# Tuning a nanobody against an archaeal DUF357 protein

The target was a DUF357 domain-containing protein from an unclassified Candidatus Micrarchaeota organism, possibly one domain of it.

Target sequence: MADKVAETRIKKDIVEFDLKYPKIVKRAGKRYGEILDLALRYRKDTEFFLEKKDYITAFGAINYGFGLMDAVEKIVEIEKR

Starting nanobody: QVKLEESGGGLVQAGGSLRLSCAASERLSSRYAVAWFRQAPGAEREFVAVIVLKYDIAYYADSVKGRFTISRDNAKVTVYLQMNNLKREDTAVYFCAVSESSLADLEPDSFDYWGQGTQVTVSS

Predicted structure:
């Protein structure tokens, strides 16, 4: 029961990441590519740990990936002011 | 090279329903995303719905949430768009599109294969 809830939430987070990531790459260009590549690596790690049913590690990884991606989005927004 | 063929379009009264089908020429990889777009006369193509095949998770444009449902037939590699409570504003040519990457940003230029489109006309 709890494992199924965790699995579903992590899958939803992966999809949401995947929908957002290309938009951020387009807006940010190459300037922040190293950070965005790192975010993508955490997203890939999420999938690895999800497959091993390590939901705590997977959830941590996807949230860190979002944190990196969302930070780049905010920086780019501020720079365009 | 994936070929896509839409079907199920037509004329329907407001409040009615239609079910669109998108038949792929070959089995789609689980890595793919399949989307429906639509284009009204004089407008740009706009996103309607997408299904990410690996996780069977769907995402919808706000204008169609609660009325449209995207789904698939695993046995035949067909993707459907069930359209309920249709409105005049839903009148458009509906296109099925496939991205070979789940990292599609829901813009038309991020999709690799397109069908020819099927007309949906909602009369008042």
């Amino acid at each position: 029961m709890a494992d199924k809830v965790a699995e579903t939430r992590i899958k939803k987070d992966i999809v949401e990441f995947d929908l957002k990531y290309p938009k951020i790459v387009k807006r940010a260009g190459k300037r922040y590519g190293e950070i965005l590549d790192l975010a993508l690596r955490y997203r890939k790690d999420t999938e690895f740990f999800l497959e091993k049913k390590d939901y705590i590690t997977a959830f941590g990884a996807i949230n860190y990936g979002f944190g990196l991606m969302d930070a780049v989005e905010k920086i780019v927004e501020i720079e365009k002011r | 090279q994936v070929k896509l063929e839409e079907s199920g379009g037509g004329l329907v009264q407001a409040g009615g329903s239609l079910r669109l089908s998108c038949a792929a020429s070959e089995r789609l990889s689980s890595r793919y995303a399949v989307a429906w777009f639509r284009q009204a006369p004089g407008a740009e193509r706009e996103f309607v719905a997408v299904i990410v095949l690996k996780y069977d998770i769907a995402y919808y444009a706000d204008s169609v949430k609660g009325r449209f449902t995207i789904s698939r037939d695993n046995a035949k590699v067909t993707v459907y768009l069930q359209m309920n409570n249709l409105k005049r504003e839903d009148t458009a040519v509906y296109f099925c599109a496939v991205s070979e990457s789940s990292l599609a940003d829901l813009e038309p230029d991020s999709f690799d294969y397109w069908g020819q489109g099927t007309q949906v006309t909602v009369s008042s």

Structures and outcomes here reflect what a structure prediction model made of the interface; none was measured in a lab. Numbering runs sequentially along each chain, without an antibody scheme.

The nanobody sat on a helical face of the target through two loops. In CDR2, V52 packed against the target's V15, Y55 against K11 and I14, I57 against K11, K12 and V15, and Y59 against L19. The target's E47 took a salt bridge from K54 and a hydrogen bond from Y55.

In CDR3, S102 hydrogen-bonded to the target's D18, L103 lay against D18 and Y21, and L106 touched L19. D105 rested on the target's P22 and K23 and formed a salt bridge with K26.

Each round mutated the running best, initially this nanobody, and was compared with it.

## Round 1: L103→V

With L103→V in CDR3, the nanobody was predicted to bind far more weakly. Leucine had packed against the target's D18 and Y21, whereas the variant could not be placed reliably. Valine is shorter and branches nearer the backbone, so it may have lacked the reach.

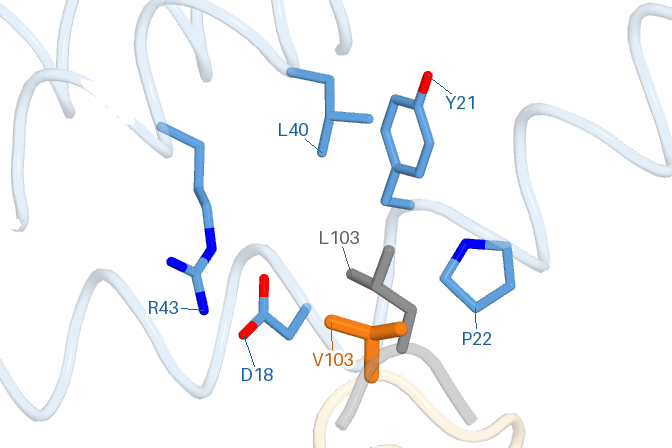
L103→V, with the old side chain in gray, the new one in orange and target residues D18, Y21, P22, L40 and R43 in blue. In every panel, a dashed line is a polar contact in that particular model; the description keeps to bonds found in a majority of the models.

## Round 2: K54→R/Y55→A

The modelled interaction got much weaker with K54→R/Y55→A in CDR2. Both original residues had engaged the target's E47, and no trustworthy pose emerged without them. Arginine keeps the charge but changes its geometry, while alanine removes the ring that lay on K11 and I14. Either could have mattered.

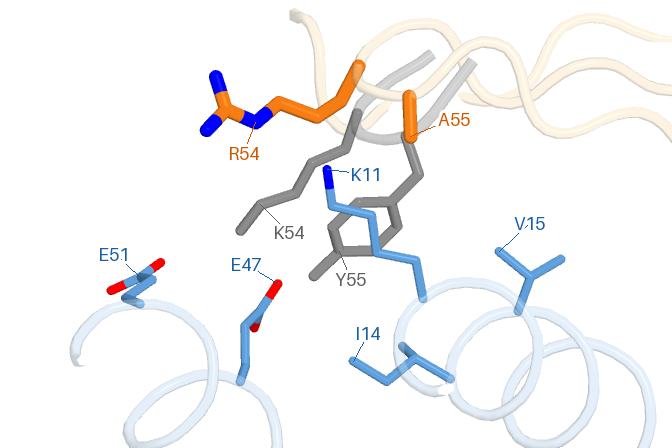
K54→R/Y55→A laid onto the earlier pose, with target residues K11, I14, V15, E47 and E51.

## Round 3: D105→P/S110→K

The CDR3 pair D105→P/S110→K was predicted to bind more weakly. D105 had paired with the target's K26, which S110 only grazed. Proline removes the negative charge and constrains the loop, and the added lysine might repel K26, but the variant's placement was too uncertain to confirm either idea.

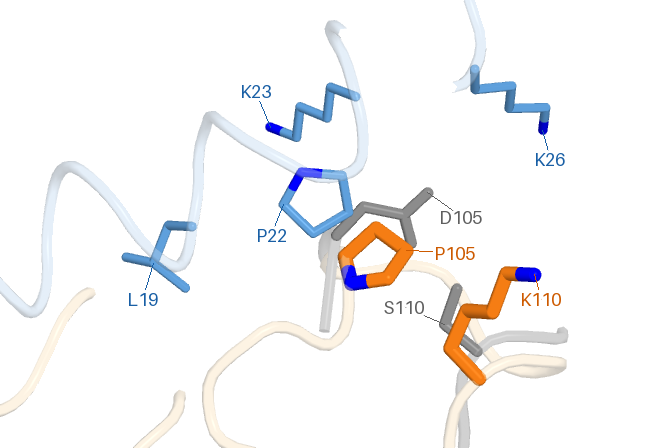
D105→P/S110→K beside target residues L19, P22, K23 and K26.

## Round 4: D105→N/E107→Q

Turning two CDR3 acids into amides, D105→N/E107→Q, made the modelled interaction far weaker. No dependable binding mode remained. Losing D105's salt bridge to the target's K26 is the likelier cause, since E107 had no steady contact, although the two were not tested separately.

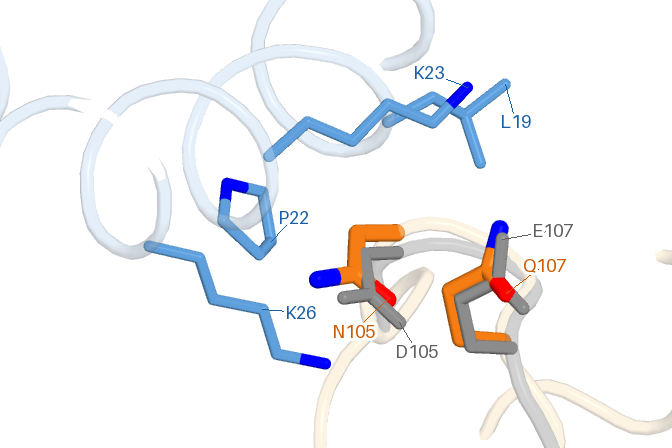
D105→N/E107→Q superimposed on the earlier pose, with target residues L19, P22, K23 and K26.

## Round 5: D109→E

D109→E left predicted binding about the same. Neither acid at this CDR3 position touched the target consistently, and the swap preserved the charge. The starting nanobody remained the running best.

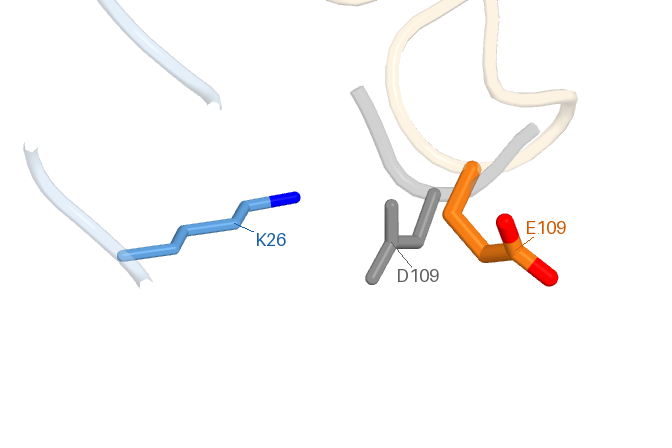
D109→E with the target's K26.

## Round 6: V52→H/P108→D

The variant V52→H/P108→D was predicted to bind more tightly and became the running best. In CDR2, valine had touched only the target's V15, while histidine reached both V15 and L19. Position 108 in CDR3 stayed out of steady contact.

Elsewhere, Y55 gained the target's L50 and L103 gained L40, while L106 lost L19. The larger histidine ring may have covered the hydrophobic patch better, but replacing a proline could also have let CDR3 settle differently.

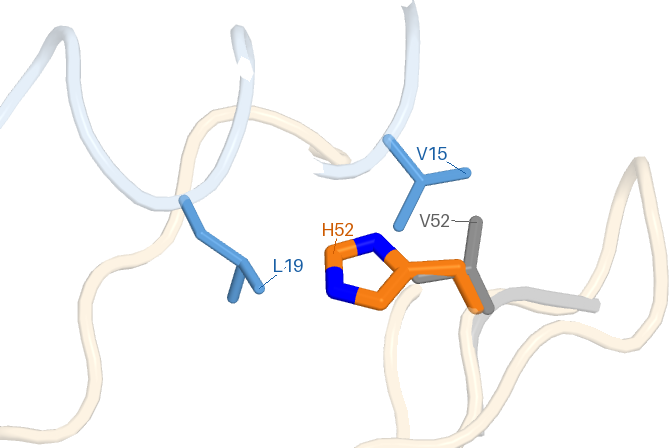
V52→H against the target's V15 and L19.

## Round 7: K54→R/L103→Y

Combining K54→R in CDR2 with L103→Y in CDR3 weakened the modelled interaction sharply. Lysine had bridged to the target's E47, and leucine had fitted against D18, Y21 and L40. The variant had no convincing pose. Tyrosine may have been too bulky, though arginine could have contributed, as in round 2.

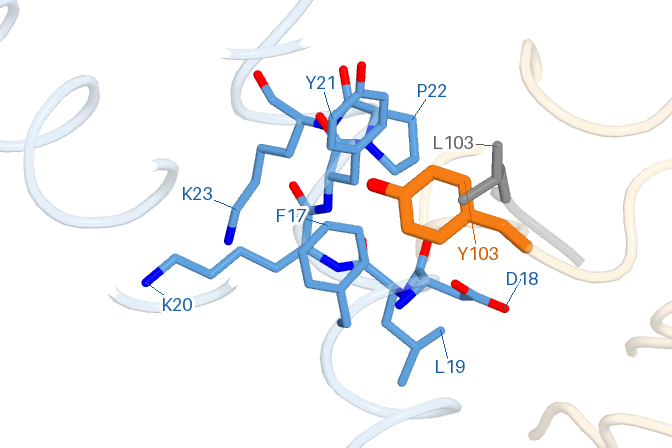
L103→Y overlaid on the earlier pose, with target residues F17 through K23.

## Round 8: I57→W/Y59→W

With I57→W/Y59→W in CDR2, the nanobody was predicted to bind much more weakly. Position 57 kept the target's K12 and V15 but traded K11 for T8. Position 59 kept L19 but traded V15 for E16, and Y55 lost L50. Both tryptophans still touched the target, so their bulk perhaps forced a poorer fit along the helix.

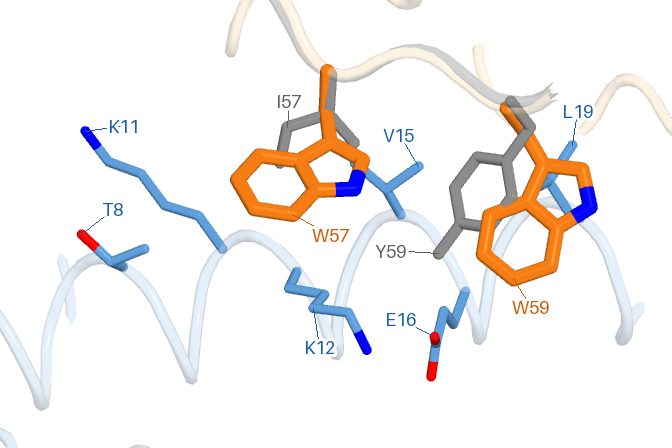
I57→W/Y59→W with target residues T8, K11, K12, V15, E16 and L19.

## Round 9: D56→E

Predicted binding was essentially unchanged by D56→E. Although it lay between two contacting CDR2 residues, position 56 made no steady contact with either acid. L106 regained the target's L19 without apparent benefit, and the mutation was not kept.

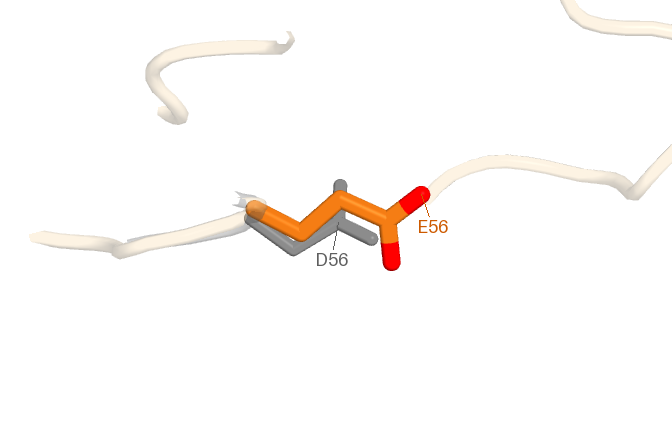
D56→E, with no target residue near enough to draw.

## Round 10: I57→Y

On its own, I57→Y made the modelled interaction far weaker. Isoleucine had nestled against the target's K11, K12 and V15, and the tyrosine variant could not be positioned with confidence. Lysine side chains have long greasy stems, and with V15 these seem to suit a compact aliphatic partner better than a large ring.

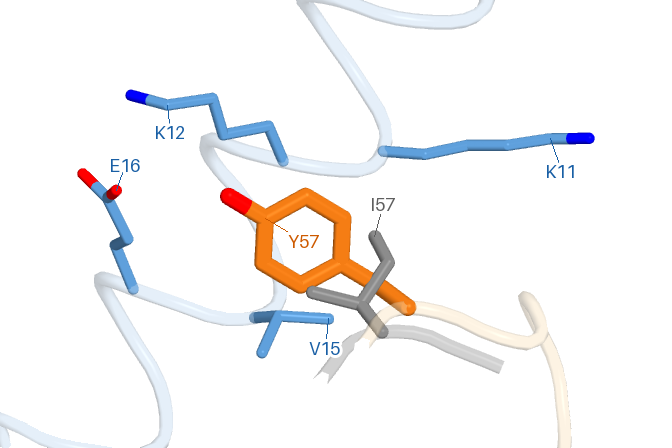
I57→Y near the target's K11, K12, V15 and E16.

## Round 11: Y32→R

The modelled interaction got stronger with Y32→R in CDR1, which joined V52→H/P108→D in the running best. Neither tyrosine nor arginine touched the target steadily. L106 recovered the target's L19, but that had also happened in round 9 with no gain, so the contacts do not explain this result.

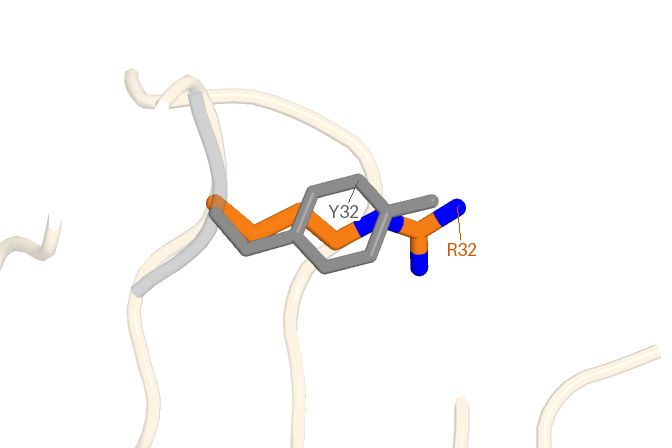
Y32→R, with no target residue within drawing range.

## Round 12: Y59→L/S102→A

Y59→L/S102→A was predicted to bind more weakly. In the running best, Y59 of CDR2 lay on the target's V15, whereas leucine touched L19 instead. In CDR3, alanine lost serine's hydrogen bond to the target's D18 and only brushed D18 and R43. The missing hydroxyl is a plausible cause, though the altered packing may share the blame.

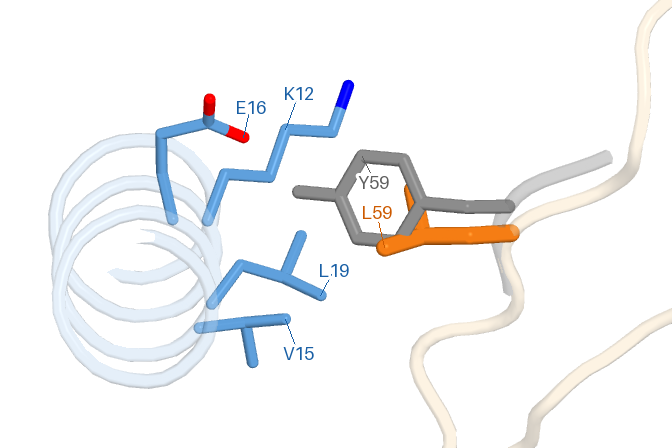
Y59→L with target residues K12, V15, E16 and L19.

## Round 13: D105→F

The single CDR3 mutation D105→F brought a much weaker modelled interaction. Phenylalanine still packed on the target's P22 and K23 but could not pair with K26. H52 gained a hydrogen bond to the target's D18, and L106 lost L19. Packing alone apparently could not replace the salt bridge.

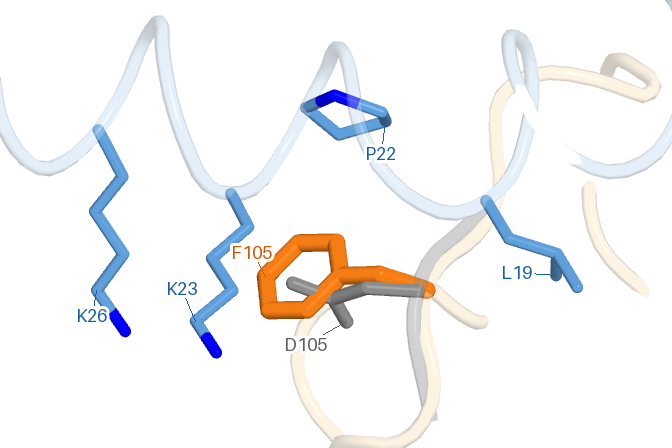
D105→F beside target residues L19, P22, K23 and K26.

## Round 14: R31→N/H52→V

With R31→N in CDR1 and the reversion H52→V in CDR2, the design was predicted to bind far more weakly. Position 31 had no steady contact either way, and histidine and valine both touched only the target's V15 here, so the contacts leave the drop unexplained. It fits a role for histidine in round 6, but each time a second mutation came along.

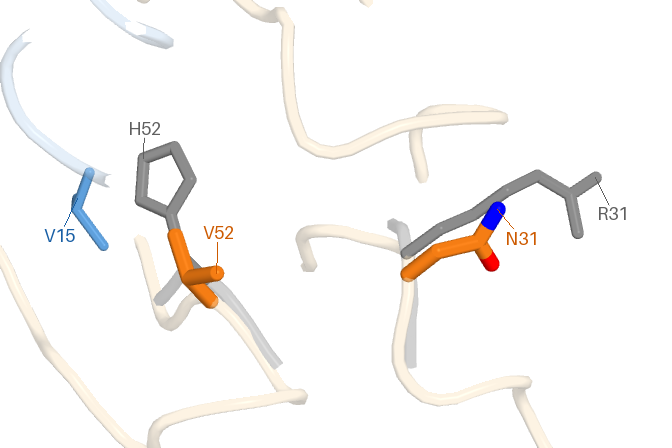
H52→V/R31→N with the target's V15.

## Round 15: E100→N

E100→N made no appreciable difference to the modelled interaction and was not carried forward. This CDR3 position lacked a steady target contact before and after, which may be why its charge was dispensable.

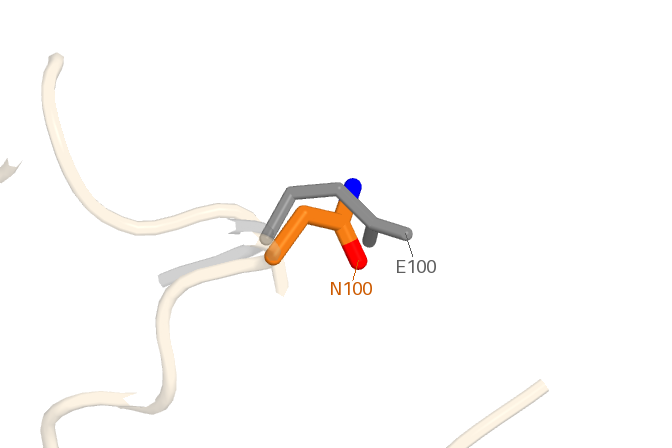
E100→N, with no target residue close enough to show.

## Round 16: D105→W

After D105→W, the nanobody was predicted to bind much more weakly. Tryptophan kept the target's P22 and K23 and extended to L19, but the salt bridge with K26 was gone. Broader packing again seemed a poor exchange for complementary charge.

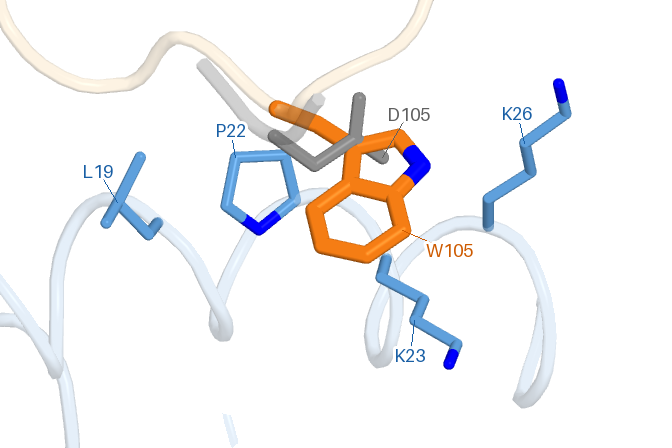
D105→W with target residues L19, P22, K23 and K26.

## Round 17: D105→Y

The modelled interaction got weaker with D105→Y. Tyrosine stayed on the target's P22 and K23 and replaced the salt bridge with a hydrogen bond to K26, while L103 picked up P22. That hydrogen bond may explain why the loss was milder than with phenylalanine or tryptophan.

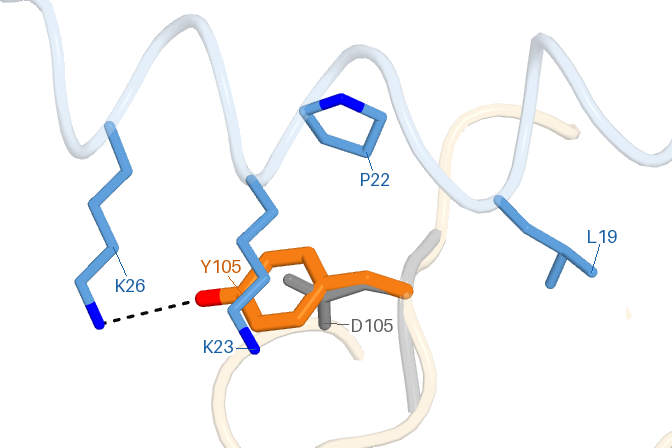
D105→Y alongside target residues L19, P22, K23 and K26.

## Round 18: L103→N

L103→N was predicted to bind far more weakly. Leucine had packed against the target's D18, Y21 and L40, and the variant had no reliable pose. Asparagine is similar in size but polar, which suggests, together with round 1, that this spot needs both reach and hydrophobicity.

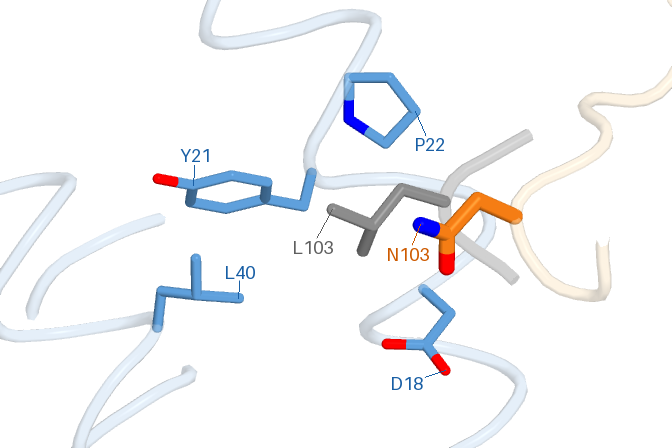
L103→N among target residues D18, Y21, P22 and L40.

## The overall best design

The best design came from round 11 and carried Y32→R/V52→H/P108→D.

Final sequence: QVKLEESGGGLVQAGGSLRLSCAASERLSSRRAVAWFRQAPGAEREFVAVIHLKYDIAYYADSVKGRFTISRDNAKVTVYLQMNNLKREDTAVYFCAVSESSLADLEDDSFDYWGQGTQVTVSS

It was predicted to bind far more tightly than the start, with moderate confidence in the interface. Its model also showed a backbone-to-backbone hydrogen bond from A104 to the target's D18 and a salt bridge from D109 to K26.

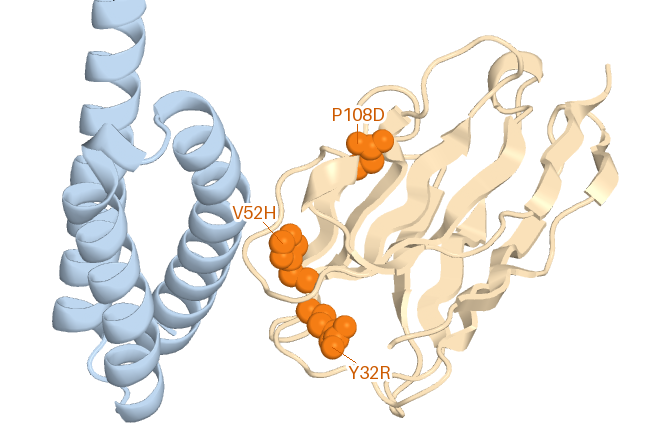
The final complex, with the target pale blue, the nanobody pale orange and side chains that differ from the start as orange spheres.

## What this target wants

The predictions favor leucine at nanobody position 103, against the target's D18, Y21 and L40, and compact isoleucine at 57, against K11, K12 and V15. They also favor aspartate at 105, whose negative charge meets the target's K26.

With less certainty, because these positions changed only in pairs, they favor keeping K54 and Y55 facing the target's E47, H52 and Y59 over V15, and S102's hydroxyl at D18. R32 and D108 belong in the preferred design too, although neither made steady contact and only R32 was tested alone.

The models argue against large aromatics at 57, shorter or polar side chains at 103, and uncharged replacements at 105, even ones that touch more of the target.